Q: The target is adenosylcobinamide kinase from Clostridia: MGKSILITGGARSGKSRLAENFMKDLSGPVLYLATAKVCDDEMRLRVEKHRQSRPACWDTIEAYRGLGKIISEKGSDYKGILLDCITIMVTNLLFDFPEMQRDEFSSESVEKAEEAIMAEVKDLIDGIASSPATVIMVTNELGSGVVPEYPIARAFRDIAGRVNQYLASQVDEVYLTVCGLPLRLK

The starting nanobody, numbered sequentially along its chain, is: QVQLVESGGGLVQAGGSLRLSCAVSGRTEIPLAMGWFRQAPGKEREFVATIRILENEPLYADSVKGRFTISRDTAKNMVFLQMNSLKIEDTALYYCAVVLELISDEPPLPEDVDYWGQGTQVTVSS

A model of the two together, with the target as the first chain:
Amino acid sequence: MGKSILITGGARSGKSRLAENFMKDLSGPVLYLATAKVCDDEMRLRVEKHRQSRPACWDTIEAYRGLGKIISEKGSDYKGILLDCITIMVTNLLFDFPEMQRDEFSSESVEKAEEAIMAEVKDLIDGIASSPATVIMVTNELGSGVVPEYPIARAFRDIAGRVNQYLASQVDEVYLTVCGLPLRLK
Amino acid sequence: QVQLVESGGGLVQAGGSLRLSCAVSGRTEIPLAMGWFRQAPGKEREFVATIRILENEPLYADSVKGRFTISRDTAKNMVFLQMNSLKIEDTALYYCAVVLELISDEPPLPEDVDYWGQGTQVTVSS
């Protein structure tokens, strides 16, 4: 059973650098899971350009659903798996519900979307638990603040907040990055 | 067709302030980020600031952090850049940008931008 780590923080707080450093310290093959929505070669090229700062020897898989299965199937082939990132995964899963693209939608629609997203997240945790690889997940810190202006942004913050709380409760270690510095929370 | 129109550029003395505005018109999906890039003469277009729409989270380039503030007016479909304590190095053509898809937790590259404005010139004199 490999170690599981969640890294959270604000944008440019040092999350990606901390994750990369942990992966380099494993001294073995790494799988980078990009949760971007890739539907054509143009988007694949965008993902490739964003990983230029990462070692070229890392393999990449683009997916935002079925990640638990990928990790359970691939885990024995890698020393580490880096998921970048939970926030984008939730975004893409949420927008896969056509109702969420409208100006207005019901609370029932939000509950249905959250139920599906949480099922994916629970499957992710199960896949991590059955894998020998060290798995690092990057996410955004979503503080309690002013209510977002768009209805979908409010739904997103509520769902992503609960996803982050669930993940933090299930992983072995949790880090908060602030000003490029890691603080271990768990 | 989506159009982005910048305004608010001009000539300003070092230490001064400017406020850039970008009006977004036309039919578009809900963008996942909106923001500003800039291009100085002889240099590549570089990231300045974005705001991720769902997180309502601003992100700044290190060179402008603490001096620039990005904000939005959702009702008017506008994005703003308040630029304070301007330096000569801030002289550039400033572009409004709309990003429909997020690629990673890192700032968007110019290649990630789906819609660009025409640019507004900011010139900072000594």
């Amino acid at each position: 059973m490999g170690k599981s780590i969640l890294i959270t923080g604000g944008a440019r707080s040092g999350k990606s650098r901390l994750a990369e450093n942990f992966m380099k310290d494993l001294s073995g093959p790494v799988l980078y899971l990009a949760t971007a929505k890739v539907c054509d070669d143009e988007m694949r090229l965008r993902v490739e350009k964003h990983r230029q700062s990462r070692p070229a020897c890392w393999d990449t898989i683009e997916a935002y659903r079925g990640l638990g299965k990928i990790i359970s199937e691939k885990g024995s082939d890698y020393k580490g798996i880096l998921l970048d990132c939970i926030t984008i995964m939730v975004t893409n899963l949420l927008f896969d519900f056509p109702e969420m693209q409208r100006d207005e939608f019901s609370s029932e629609s939000v509950e249905k979307a959250e139920e599906a997203i949480m099922a994916e997240v629970k499957d992710l945790i199960d896949g991590i638990a059955s894998s020998p690889a060290t798995v690092i997940m990057v996410t955004n810190e979503l503080g309690s603040g002013v209510v977002p202006e768009y209805p979908i942004a409010r739904a997103f913050r509520d769902i992503a907040g609960r996803v982050n709380q669930y993940l933090a409760s299930q992983v072995d270690e949790v880090y908060l990055t602030v000003c490029g510095l890691p603080l271990r929370l768990k | 067709q989506v159009q982005l129109v910048e305004s608010g550029g001009g000539l300003v003395q070092a230490g001064g302030s400017l406020r850039l505005s970008c009006a977004v018109s036309g039919r578009t999906e809900i963008p996942l980020a909106m923001g500003w890039f800039r291009q100085a003469p002889g240099k590549e277009r570089e990231f300045v600031a974005t705001i991720r729409i769902l997180e309502n989270e601003p992100l700044y380039a290190d060179s402008v952090k603490g001096r620039f503030t990005i904000s939005r007016d959702t009702a008017k479909n506008m994005v703003f850049l308040q630029m304070n304590s301007l330096k000569i190095e801030d002289t550039a053509l400033y572009y409004c940008a709309v990003v429909l898809e997020l690629i990673s937790d890192e700032p968007p590259l110019p290649e990630d931008v789906d819609y660009w404005g025409q640019g507004t010139q900011v010139t900072v004199s000594s």

A: All structures and outcomes here are computed predictions, not measurements, and real binding may differ.

Q: What does I53→V + D112→A do to the nanobody?

A: Predicted affinity falls sharply, so the starting design stays the current lead. Binder I53 in CDR2 rests against target Y150, while D112 in CDR3 hydrogen-bonds to target H50 and, through its backbone, R46. The candidate cannot be placed reliably, so its contacts are unknown. Shortening either side chain could be responsible.

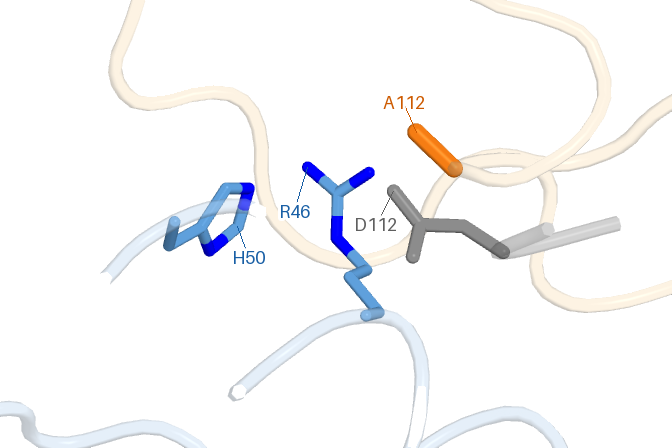
D112→A beside target R46 and H50, with the old side chain gray, the new one orange and target residues blue. Each close-up shows one of several predicted models, with close polar atoms joined by dashes; a bond that most other predictions lack is treated as absent in the text.

Q: What about E57→L?

A: It is predicted to strengthen binding and becomes the current lead. The CDR2 glutamate hydrogen-bonds to target N140 and the backbone of A11. Leucine gives up those bonds but lies against both residues and target G10, while binder D105 gains a hydrogen bond to N140. These target loops may suit a nonpolar neighbour, which is easier to bury than a charge.

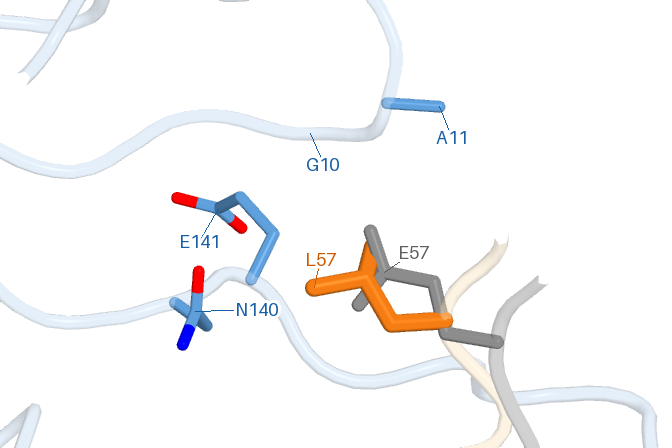
E57→L among target G10, A11, N140 and E141.

Q: How does I53→Y + P58→W + D105→M fare?

A: This candidate is expected to reduce affinity and is dropped. Tyrosine keeps the contact with target Y150, but tryptophan loses proline's contact with target A11. In CDR3, methionine still reaches target K15 and D84, without aspartate's salt bridge to K15 or hydrogen bond to N140. Those polar losses are a plausible cause, though the mutations cannot be judged separately.

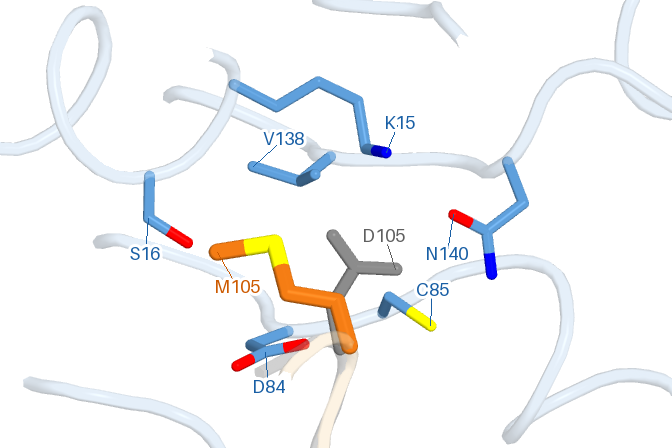
D105→M with target K15, S16, D84, C85, V138 and N140.

Q: And I30→Y + P31→D + L54→W?

A: Predicted affinity falls steeply, and the current lead stands. In it, CDR1 residues I30 and P31 touch target Y150, with I30 also meeting F95. Binder L54 in CDR2 nestles against the target's helical residues T91, A153 and F156. The candidate has no dependable bound arrangement, so crowding by the larger rings or a misplaced charge are only possibilities.

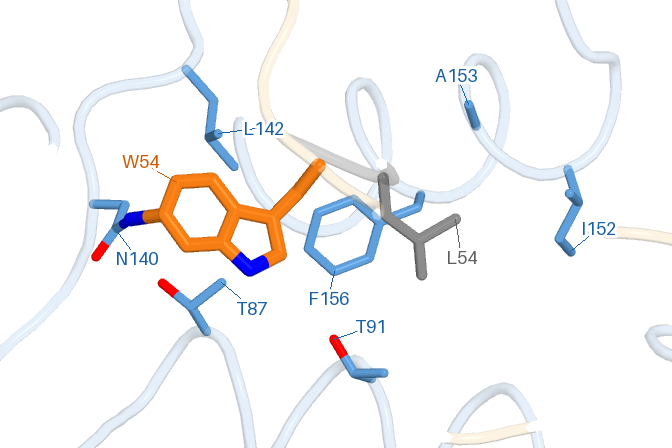
L54→W near target T91, I152, A153 and F156.

Q: What happens with L54→Q alone?

A: It is predicted to weaken binding greatly and is not kept. Where this candidate sits is uncertain. Glutamine is close to leucine in size but ends in a polar amide, which suggests that the patch around target A153 and F156 favors a hydrophobic partner.

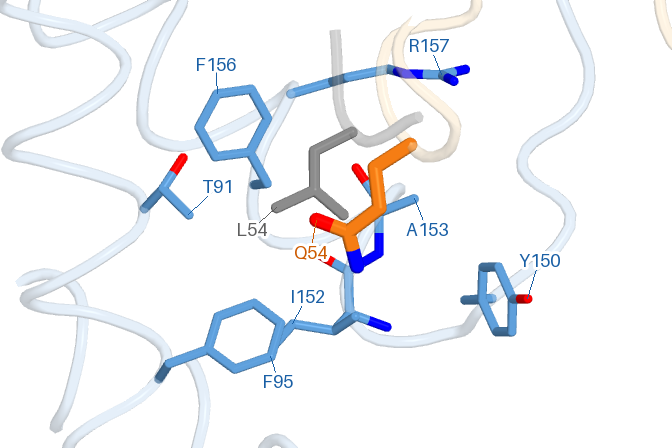
L54→Q laid onto the earlier design's pose, near target T91, F95, A153, F156 and R157.

Q: What does L109→F do?

A: Predicted affinity is about the same, so leucine stays. Either side chain at this CDR3 position leans on target K49 and H50. That stretch of helix seems to accept an aromatic ring as readily as an aliphatic group.

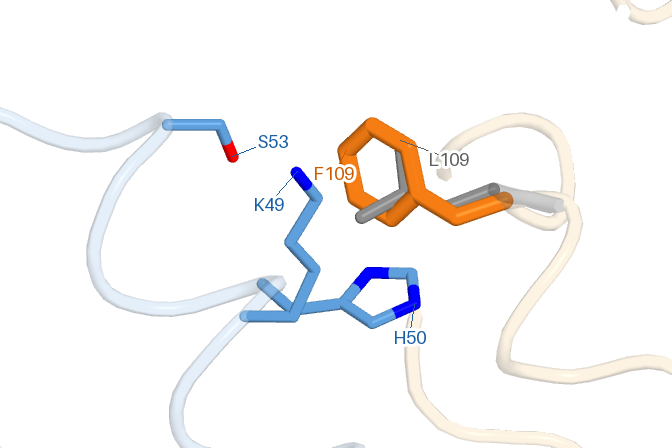
L109→F beside target K49, H50 and S53.

Q: How about E29→R + I30→V?

A: The pair is expected to enhance affinity and joins E57→L in the current lead. In CDR1, E29 has no lasting contact, whereas arginine reaches target F95 and Q101. Valine keeps isoleucine's contacts with target F95 and Y150, adds I152, and forms a hydrogen bond between its own backbone and that of target Q101. The smaller side chain may let the loop settle closer, but either mutation could supply the gain.

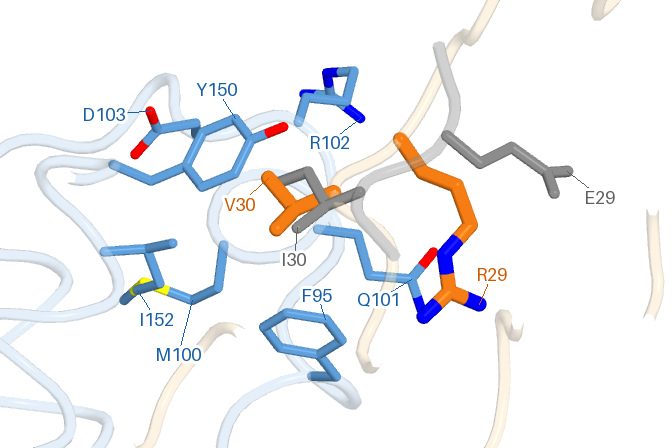
E29→R + I30→V with target F95, Q101, Y150 and I152.

Q: What comes of L54→H?

A: Predicted affinity falls a long way, and leucine is retained. In the current lead it touches target T91, F95, I152, A153 and F156. Histidine adds a hydrogen bond to T91 but loses I152 and A153, and the CDR1 contacts with target Q101 disappear too. The new bond apparently cannot repay the lost hydrophobic fit.

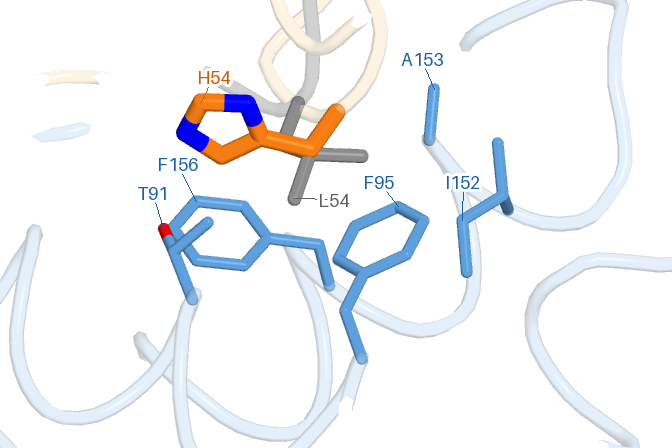
L54→H among target T91, F95, I152, A153 and F156.

Q: And L32→Y + L54→I?

A: These are predicted to weaken binding severely, so neither is kept. Binder L32 in CDR1 touches target T91 and F95, while tyrosine meets only T91. Isoleucine at binder position 54 loses target I152 and A153. Since it is as hydrophobic as leucine, branching may matter here, although the tyrosine could also account for the fall.

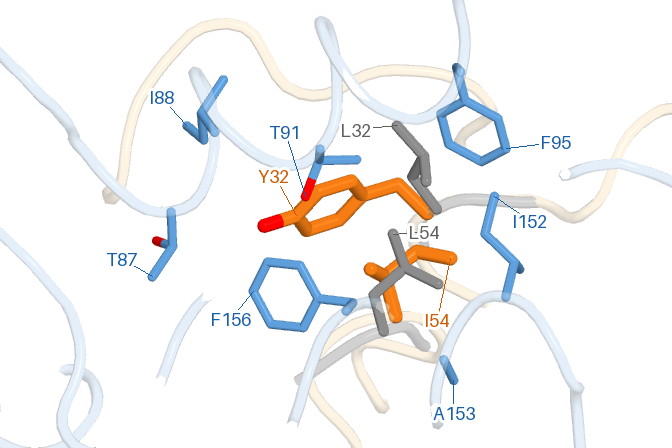
L32→Y + L54→I near target T91, F95, I152, A153 and F156.

Q: What about R27→N + L59→F + L109→W?

A: Predicted affinity rises, making this candidate the current lead. Tryptophan keeps leucine's contacts with target K49 and H50 and extends along the helix to S53. The other mutations shed contacts: asparagine in CDR1 only grazes target Y150, to which arginine hydrogen-bonds, and phenylalanine in CDR2 keeps target A11 but loses R12. The broad tryptophan ring is a reasonable explanation, but no candidate isolates it.

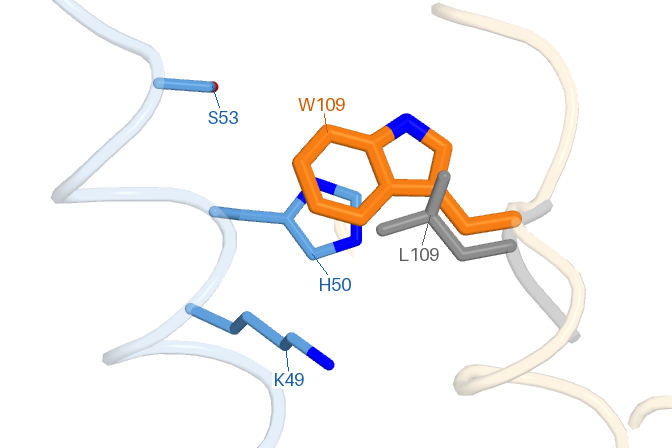
L109→W beside target K49, H50 and S53.

Q: How does R52→N + L54→R + S104→Y turn out?

A: It is expected to reduce affinity drastically and is discarded. Binder R52 in CDR2 and S104 in CDR3 only brush the target, around I88, while L54 is closely engaged. Putting a charge into leucine's hydrophobic site is probably costly, but with simultaneous mutations and no trustworthy placement, that remains an inference.

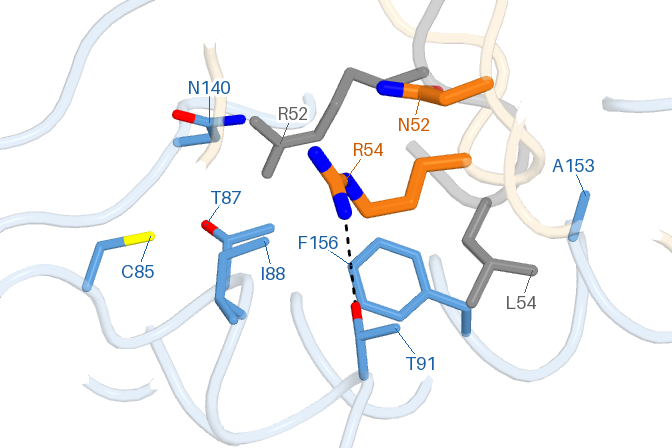
R52→N + L54→R with target C85, T87, I88, T91, N140, A153 and F156.

Q: What is the effect of D105→S + D112→S?

A: Predicted affinity falls, so both aspartates stay. Binder S105 adds a hydrogen bond to target D84 but lacks the salt bridge to K15 and the bond to N140. Binder S112 keeps the backbone bond to target R46 and loses H50. Serine seems too short, or too neutral, to stand in at one or both positions.

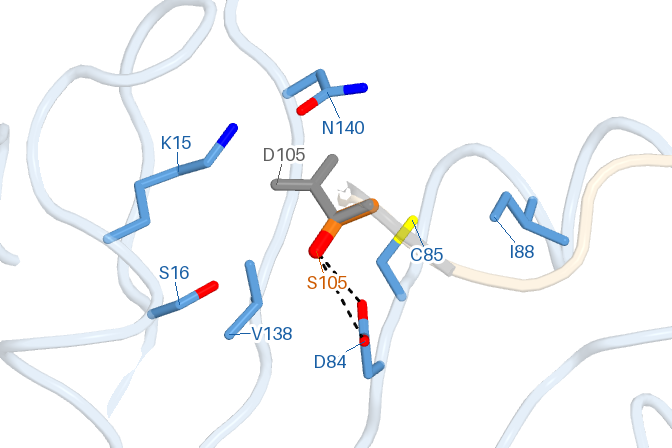
D105→S near target K15, D84, C85 and N140.

Q: And L54→G?

A: It is predicted to weaken binding greatly, leaving the current lead in place. Leucine spans the hydrophobic patch and makes a backbone hydrogen bond to target R157, whereas glycine merely skims target A153, F156 and R157. CDR1 again loses its hold on target Q101. Glycine adds no bulk or charge, so the missing side chain, perhaps with a floppier loop, is the likely cause.

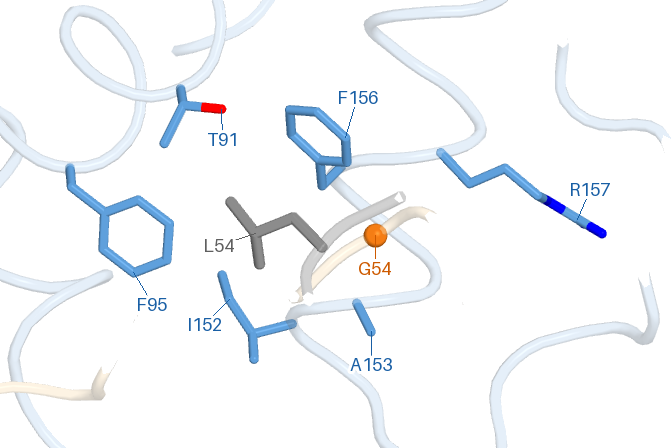
L54→G among target T91, F95, I152, A153, F156 and R157.

Q: What does E111→Q do?

A: Expected affinity is essentially unchanged, and glutamate stays. Glutamine at this CDR3 position loses the salt bridge to target K49, yet still lies against that lysine and keeps the backbone bond to target R46. The charge pair appears to add little, as is common when water competes for both partners.

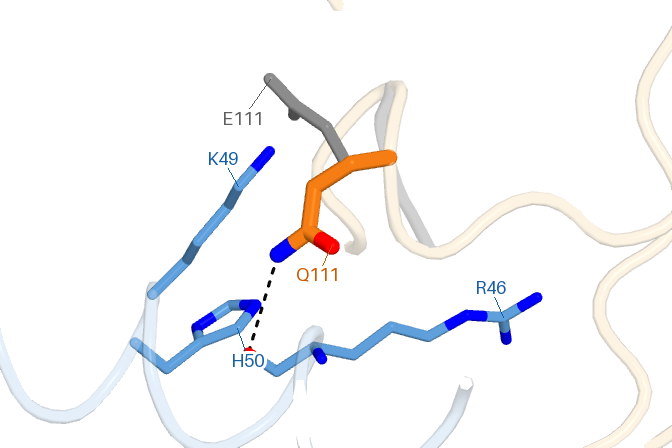
E111→Q beside target R46, K49 and H50.

Q: How about L32→V + I103→P + D105→P?

A: Predicted affinity falls heavily, and the candidate is set aside. Valine loses target T91 and scarcely reaches F95. Binder P103 keeps isoleucine's contacts with target M43, V47 and H50, but P105 trades aspartate's bonds to target K15, D84 and N140 for simple contact with A34, D84 and I88. The whole nanobody shifts, possibly because the prolines reshape CDR3, so no single mutation can be blamed.

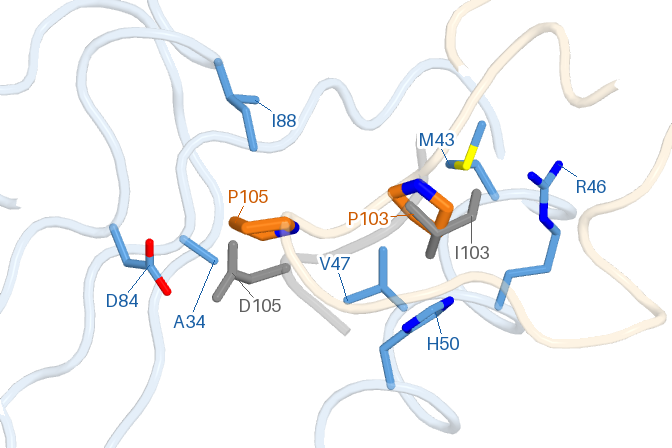
I103→P + D105→P with the old binder laid onto the new pose, near target A34, M43, V47, H50, D84 and I88.

Q: Which design is best overall?

A: It carries R27→N + E29→R + I30→V + E57→L + L59→F + L109→W. Its interface is modelled with confidence, and its predicted affinity is far above that of the starting nanobody.

Its sequence is: QVQLVESGGGLVQAGGSLRLSCAVSGNTRVPLAMGWFRQAPGKEREFVATIRILENLPFYADSVKGRFTISRDTAKNMVFLQMNSLKIEDTALYYCAVVLELISDEPPWPEDVDYWGQGTQVTVSS

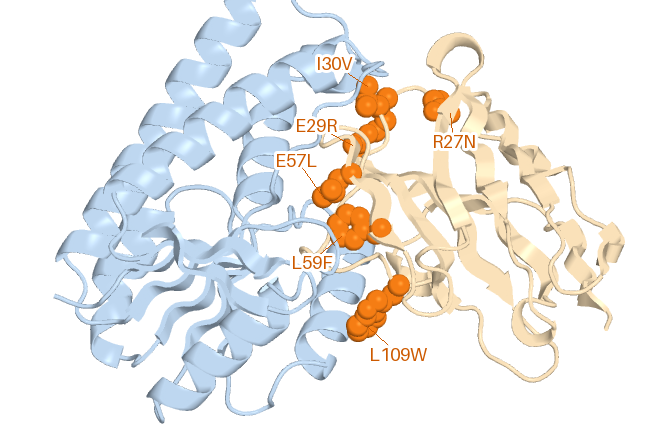
The final complex, with the target pale blue, the binder pale orange and side chains that differ from the start as orange spheres.

Q: What does this target want from a binder?

A: The predictions most clearly favor leucine at binder position 54, against target T91, F95, I152, A153 and F156. Glutamine, histidine and glycine each sharply reduce predicted affinity alone, as do combinations containing tryptophan, isoleucine or arginine. Nearby, binder V30 and L32 cover target F95, and R29 and V30 together are favored beside target Q101.

At binder position 57, the predictions prefer leucine to glutamate against target A11 and N140. In CDR3 they favor keeping D105, paired with target K15 and N140, and D112, bonded to target H50, though that evidence comes from combined mutations. Binder position 109 accepts large hydrophobic side chains along the target helix from K49 to S53, while the charge at binder position 111 seems optional.

The predictions argue against replacing binder L54 and, less firmly, against removing those aspartates or putting prolines at binder positions 103 and 105.